# Tuning a minibinder against UPF0235 protein DRN28_04125

The target is the archaeal UPF0235 protein DRN28_04125, and the binder is a helical protein of 77 residues. All structures and binding effects here are computed, not measured.

Target sequence: MGRVEVVVKPSGKRSAVTGYDPWRGAFRVEVRAPPVKGRANSEVEEILAELLLVRRASVRVVGGATSRHKVVEVEGLSDEEISSRLKRACGEY

Starting binder: SIEELRELAFAQIGYYGYKEYKRLARKLGARNKKIRKFKRSLEKYYDEVDDIEDEEELLRRMEEIKKEIKELIKELQ

The two are predicted to dock like this:
Amino acid sequence: MGRVEVVVKPSGKRSAVTGYDPWRGAFRVEVRAPPVKGRANSEVEEILAELLLVRRASVRVVGGATSRHKVVEVEGLSDEEISSRLKRACGEY
Amino acid sequence: SIEELRELAFAQIGYYGYKEYKRLARKLGARNKKIRKFKRSLEKYYDEVDDIEDEEELLRRMEEIKKEIKELIKELQ
């Protein structure tokens, strides 16, 4: 079970991974959802499941539920595979 | 563009703030109260930058943040 860190911009214009922050070691994620009671978390989980080609149920926010900086677990992928796939998806190598 | 400017602001916080935070956290301990306060200040700067939608306002805030980070580092030394 792998983990990745994300920093979330809520109430945005799109639903996407928008970049990588090397200083914080986290991917930037923009969501359309407001920052209310897990809605942003659900959208993050949906975005990552789609990009990582895993089932939605395999992706879960496990840390920072009320914070913009979140820890996400992904079943079936290693930390390295998650990072590699997301970096390719946002043009980072 | 505002997105390009925001990326520059993030890089600035990383270079002037997080680089020093990592050095000081290794030296003094990540649980040190002053070090933890410094980290929280840096996180607030990231959030502010992400929420500013006006380029002129962001430019002004970037200069203020740079100065504030330098002052915070002086207080730790």
């Amino acid at each position: 079970m792998g983990r990745v860190e994300v920093v979330v911009k809520p109430s945005g214009k799109r639903s996407a991974v928008t970049g990588y922050d090397p200083w914080r070691g986290a991917f930037r994620v923009e969501v359309r959802a407001p920052p209310v009671k897990g809605r942003a978390n659900s959208e993050v989980e949906e975005i990552l499941a789609e990009l990582l080609l895993v089932r939605r149920a395999s992706v879960r926010v496990v840390g920072g539920a009320t914070s913009r900086h979140k820890v996400v677990e992904v079943e079936g992928l290693s930390d390295e595979e998650i990072s590699s796939r997301l970096k390719r998806a946002c043009g980072e190598y | 563009s505002i997105e390009e400017l925001r990326e520059l602001a993030f890089a600035q916080i990383g270079y002037y703030g997080y680089k020093e935070y990592k050095r000081l956290a290794r030296k003094l301990g990540a649980r040190n109260k002053k070090i933890r306060k410094f980290k929280r200040s840096l996180e607030k700067y990231y959030d502010e930058v992400d929420d500013i939608e006006d380029e002129e306002e962001l430019l002004r805030r970037m200069e203020e943040i740079k100065k504030e980070i330098k002052e915070l580092i002086k207080e730790l030394q």

The binder rests on two helices. On the first, Tyr15, Tyr18 and Lys19 gather around target Trp23, whose backbone takes a hydrogen bond from Lys22. Binder Phe10 and Glu7 meet target Arg28, while Glu3 pairs with target Arg14.

On the second helix, Glu43 and Tyr46 meet target Arg24, and Asp50 and Asp51 form salt bridges with target Arg68. Just beyond, binder Glu53 pairs with target Lys9. This design is the first lead, and every mutation is made in the binder.

## Design 1

Together, p.Phe10Leu, p.Tyr15Asn and p.Asp47Asn are predicted to weaken binding. The model cannot place this binder reliably, so its contacts are unknown. Losing the rings that lay against target Arg28 and Trp23 is a plausible cause.

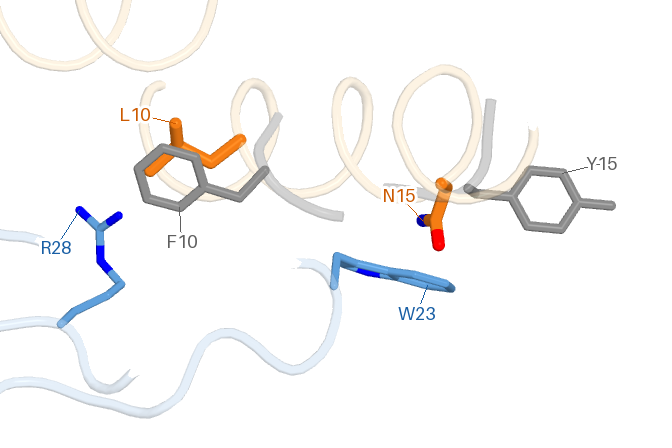
p.Phe10Leu and p.Tyr15Asn near target Trp23 and Arg28, with old side chains gray, new ones orange and target residues blue. Dashes in these pictures mark polar contacts in a single prediction; the text counts only contacts that most of the models share.

## Design 2

With p.Ala25Lys, computed binding holds level. Neither side chain keeps contact with the target, and the loss of binder Glu53's salt bridge to target Lys9 carries no evident cost.

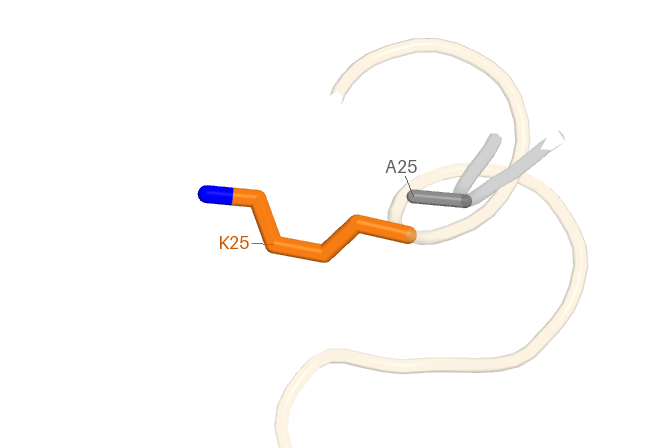
p.Ala25Lys, with no target residue near enough to draw.

## Design 3

p.Asp47Glu leaves predicted binding about the same. Aspartate only grazes target Arg68, and the longer glutamate settles against it, but the extra reach brings no clear gain.

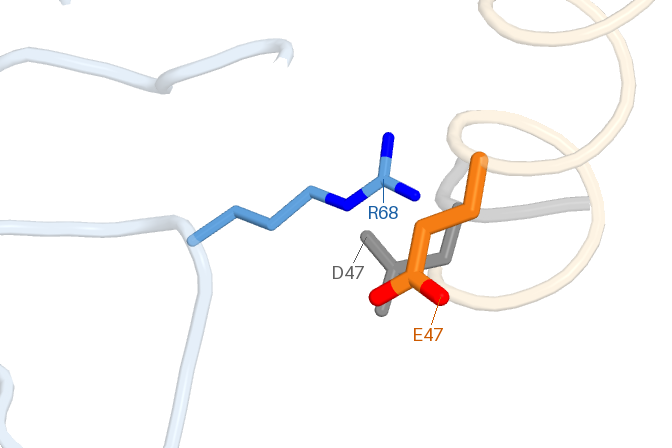
p.Asp47Glu with target Arg68.

## Design 4

The combination of p.Tyr15Ile, p.Tyr18Glu and p.Tyr46Trp is computed to be unfavorable. No dependable pose emerges. All three tyrosines lay against target Trp23 or Arg24, so disturbing that aromatic cover may be the problem.

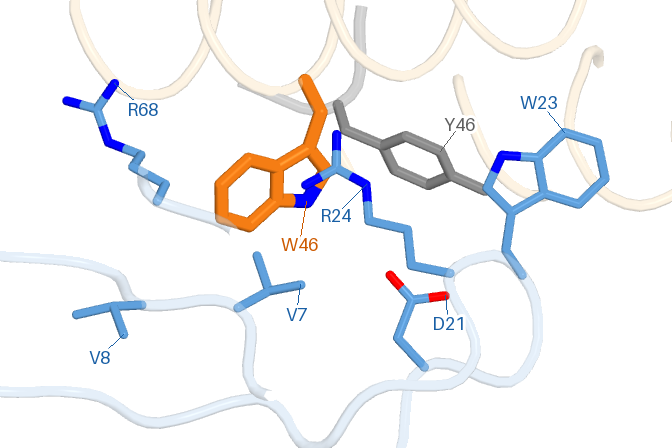
p.Tyr46Trp with target Val7, Val8, Asp21, Trp23, Arg24 and Arg68.

## Design 5

p.Gly14His and p.Tyr46Glu make little difference to computed binding. His14 adds contact with target Trp23, and Glu46 stays against target Arg24. The binder shifts, however: its Phe10 leaves target Arg28 for Asp21, Trp23 and Arg24, and its Glu3 and Glu7 lose their salt bridges. Gains and losses seem to cancel.

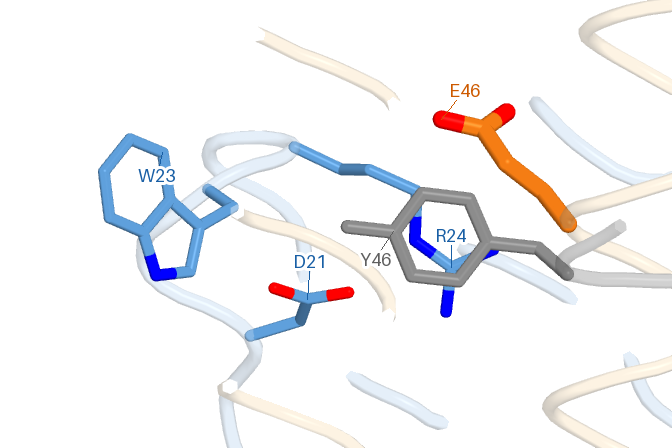
p.Tyr46Glu with target Asp21, Trp23 and Arg24.

## Design 6

p.Asp50Ser is computed to be neutral. Serine gives up the salt bridge to target Arg68 and only brushes target Lys9, which suggests that the acid here contributes little overall.

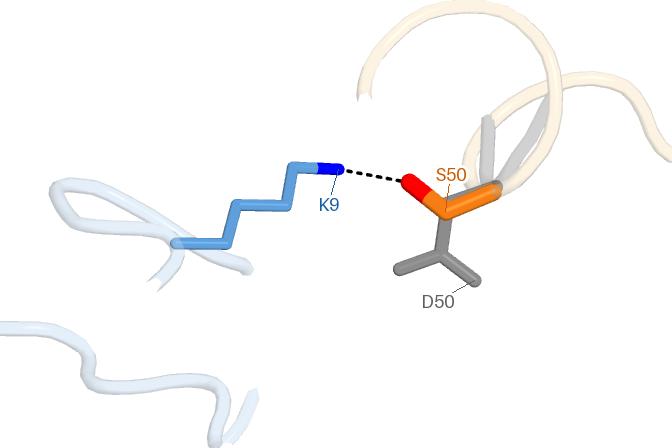
p.Asp50Ser with target Lys9, the old binder overlaid on the new pose.

## Design 7

With p.Glu7Gln, p.Lys22Arg and p.Asp50Tyr, computed binding goes down. The original residues made polar contacts with target Arg28, Trp23 and Arg68, respectively. The new pose is too uncertain to show what replaces them or which mutation matters.

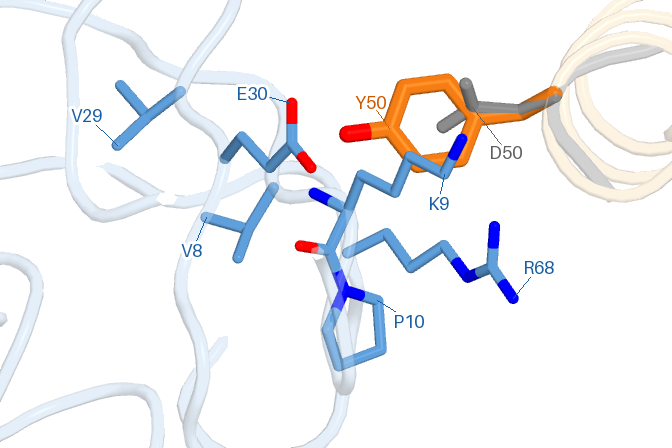
p.Asp50Tyr overlaid on the earlier pose, with target Val8, Lys9, Pro10, Val29, Glu30 and Arg68.

## Design 8

Predicted binding is essentially unchanged by p.Arg6Gln. Glutamine removes a positive charge near target Lys9, and binder Asp47 gains a salt bridge to target Arg68. Binder Glu3 and Glu53 lose theirs, perhaps offsetting any relief.

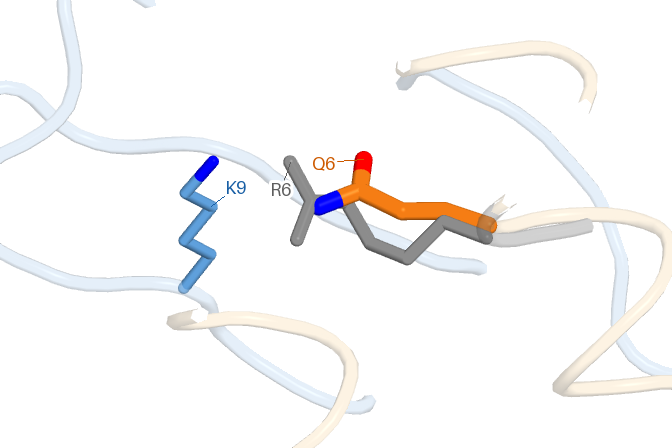
p.Arg6Gln with target Lys9.

## Design 9

A design carrying p.Phe38Leu, p.Tyr46Leu and p.Asp50Trp is predicted to bind far more tightly, and becomes the current lead. Trp50 spreads across target Val7, Val8, Lys9, Arg28 and Val29, with a backbone hydrogen bond to Lys9. Its broad ring suits the valines and the long hydrocarbon stems of the basic residues in these strands.

Leu46 stays against target Arg24, which trades its salt bridge with binder Glu43 for one with Asp47. Binder Lys19 and Lys22 let go of target Trp23, and position 38 remains off the interface. Trp50 is the likeliest source of the gain, though it is never tested alone.

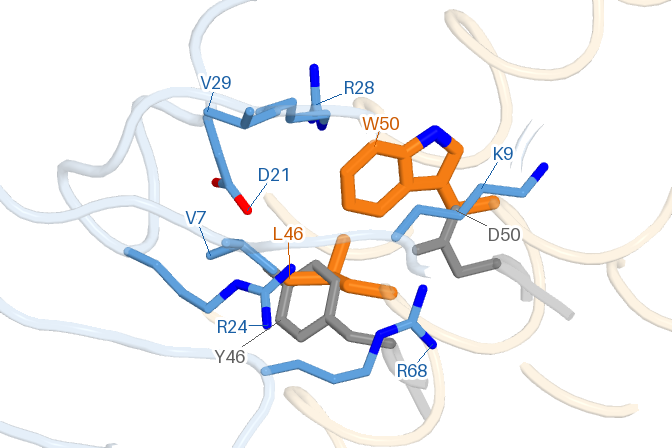
p.Asp50Trp and p.Tyr46Leu with target Val7, Lys9, Asp21, Arg24, Arg28, Val29 and Arg68.

## Design 10

p.Tyr18Phe is predicted to strengthen binding and is carried forward. The ring still lies against target Trp23, and binder Glu43 regains contact with target Arg24. Only a hydroxyl is removed, so this spot may prefer a less polar ring.

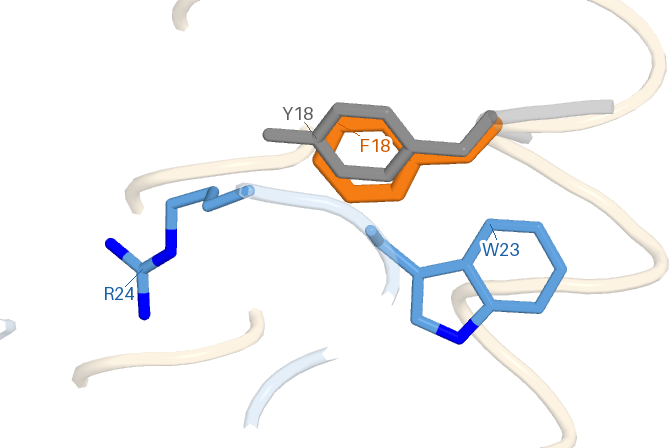
p.Tyr18Phe with target Trp23 and Arg24.

## Design 11

Computed binding goes down sharply with p.Ala11Asp, p.Leu46Tyr and p.Asp47Glu. Asp11 gains a hydrogen bond to target Trp23, and Tyr46 gains hydrogen bonds to target Asp21 and Arg28. Meanwhile, Glu47 lacks the salt bridges that aspartate made with target Arg24 and Arg68, and binder Phe18 moves from target Trp23 to Arg24. The new bonds evidently do not ensure a better design.

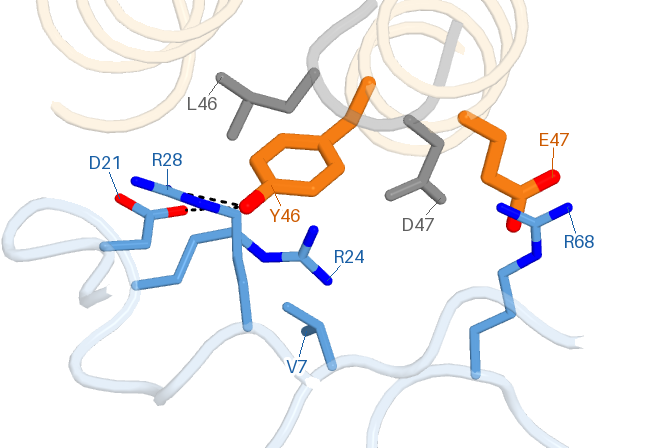
p.Leu46Tyr and p.Asp47Glu with target Val7, Asp21, Arg24, Arg28 and Arg68.

## Design 12

p.Phe10Ile, p.Leu46Phe and p.Asp51Leu are computed to be strongly unfavorable, leaving no trustworthy pose. The design loses both the ring against target Arg28 and an acid paired with target Arg68, but the blame cannot be divided.

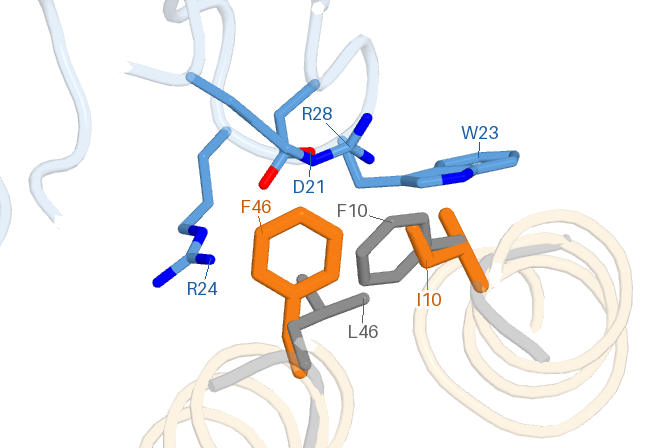
p.Leu46Phe and p.Phe10Ile overlaid on the earlier pose, with target Asp21, Trp23, Arg24 and Arg28.

## Design 13

With p.Phe18Tyr, p.Lys39Leu and p.Leu46Tyr, the binder is predicted to bind much more weakly. Tyr18 leaves target Trp23 to hydrogen-bond with target Arg24, which loses its salt bridge to binder Asp47. Tyr46 again bonds to target Asp21 and Arg28, while position 39 stays clear of the target. Undoing the gain of design 10 may account for part of the drop.

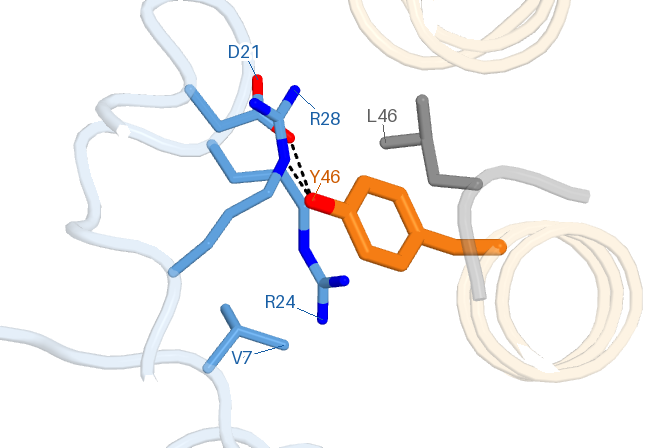
p.Leu46Tyr with target Val7, Asp21, Arg24 and Arg28.

## Design 14

Pairing p.Lys33Pro with p.Leu46Tyr is predicted to weaken binding greatly. Tyr46 makes the same hydrogen bonds, and binder Glu43 and Asp47 both lose hold of target Arg24. Position 33 is off the interface, but proline could strain the second helix, so tyrosine is not the only suspect.

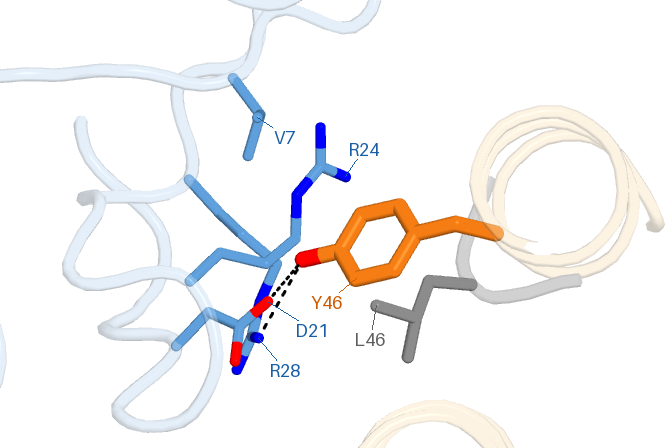
p.Leu46Tyr with target Val7, Asp21, Arg24 and Arg28.

## Design 15

With p.Glu7Leu, p.Ala11Asp and p.Leu46Tyr, computed binding goes up, and all three join the current lead. As in design 11, Asp11 hydrogen-bonds to target Trp23 and Tyr46 to target Asp21 and Arg28. Binder Phe18 shifts to target Arg24, and binder Lys22 recovers its bond to the backbone of target Trp23.

Unlike design 11, this one keeps Asp47 and swaps Glu7's salt bridge to target Arg28 for a glancing leucine contact. Perhaps Tyr46 serves better once Glu7 no longer competes for that arginine, though no design tests this alone.

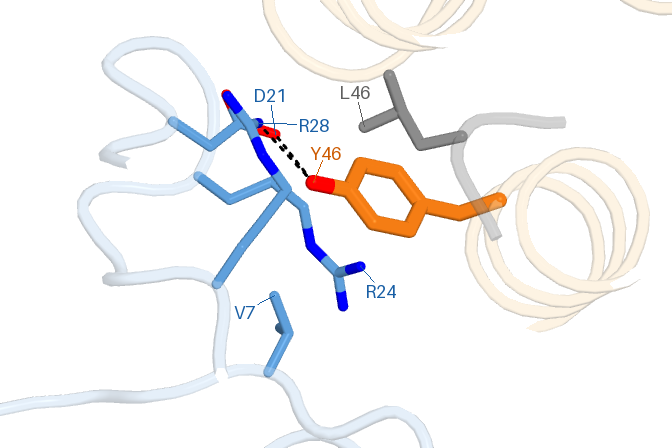
p.Leu46Tyr with target Val7, Asp21, Arg24 and Arg28.

## Design 16

The set p.Lys22Tyr, p.Ala25Lys and p.Asp47Glu is computed to be unfavorable. Tyr22 only skims target Trp23 and Arg24, losing lysine's hydrogen bond to the backbone. Lys25 makes no lasting contact, and Glu47 keeps the salt bridge to target Arg68. Those two were each neutral in the starting design, which points tentatively to position 22.

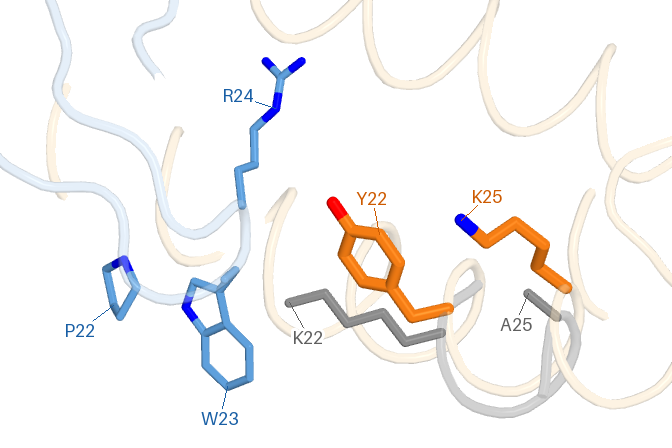
p.Lys22Tyr and p.Ala25Lys with target Pro22, Trp23 and Arg24.

## Design 17

Combining p.Lys39Leu and p.Asp47Glu is predicted to strengthen binding, so both are kept. Leu39 is away from the target, and Glu47 rests against target Arg68 without the former salt bridge. Elsewhere, binder Tyr46 settles against target Arg28, and binder Asp51 takes over target Lys9 from Glu53. These adjustments may help, but the mutated residues' own contacts do not explain the gain.

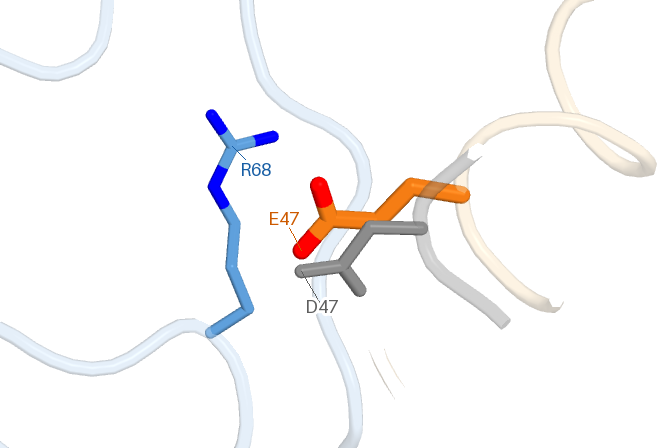
p.Asp47Glu with target Arg68.

## Design 18

On its own, p.Asp51Leu sends computed binding steeply down. Leucine cannot replace the salt bridge to target Lys9 and makes no lasting contact, while neighboring Trp50 loses touch with target Val29. The acid probably both pairs with the lysine and helps keep the tryptophan seated.

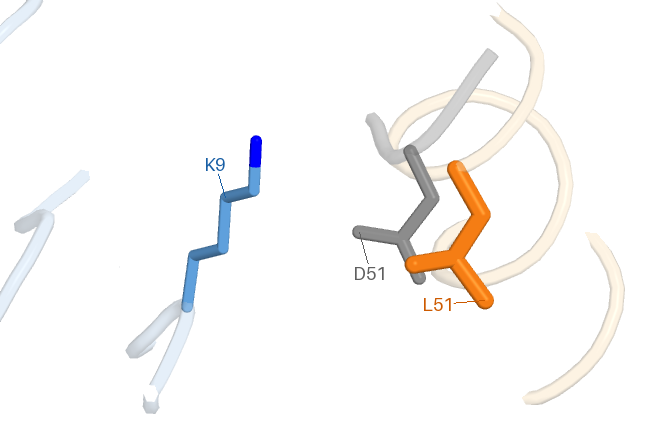
p.Asp51Leu with target Lys9.

## What this target wants

Design 17 is the best overall, with a confidently modelled interface and far stronger predicted binding than the start. It carries p.Glu7Leu, p.Ala11Asp, p.Tyr18Phe, p.Phe38Leu, p.Lys39Leu, p.Asp47Glu and p.Asp50Trp, with position 46 back to tyrosine.

Final binder: SIEELRLLAFDQIGYYGFKEYKRLARKLGARNKKIRKLLRSLEKYYEEVWDIEDEEELLRRMEEIKKEIKELIKELQ

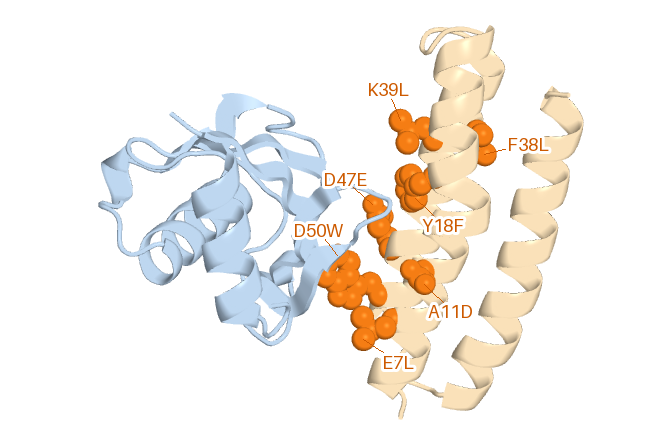
The final complex, with the target pale blue, the binder pale orange and side chains that differ from the start as orange spheres.

On the second helix, the predictions favor tryptophan at 50 to cover the target's strands around Val7, Lys9 and Val29, beside an aspartate at 51 for target Lys9. Binder Glu43 and Glu47 meet target Arg24 and Arg68. Position 46 takes leucine, or a tyrosine bonding to target Asp21 and Arg28, although restoring tyrosine accompanies a gain only alongside binder Leu7 and Asp11.

On the first helix, they favor rings: Phe10 against target Arg28, Tyr15 against target Trp23, and Phe18, preferred over tyrosine, by target Trp23 and Arg24. Binder Asp11 and Lys22 add hydrogen bonds to target Trp23, with Lys19 lying alongside.

The clearest thing to avoid is trading the acid at 51 for leucine. Designs that strip the first helix's rings or replace Lys22 also fare worse in the predictions, though always with other mutations present. Extra hydrogen bonds or a reshuffling of surface charges are not, by themselves, a reason to expect tighter binding.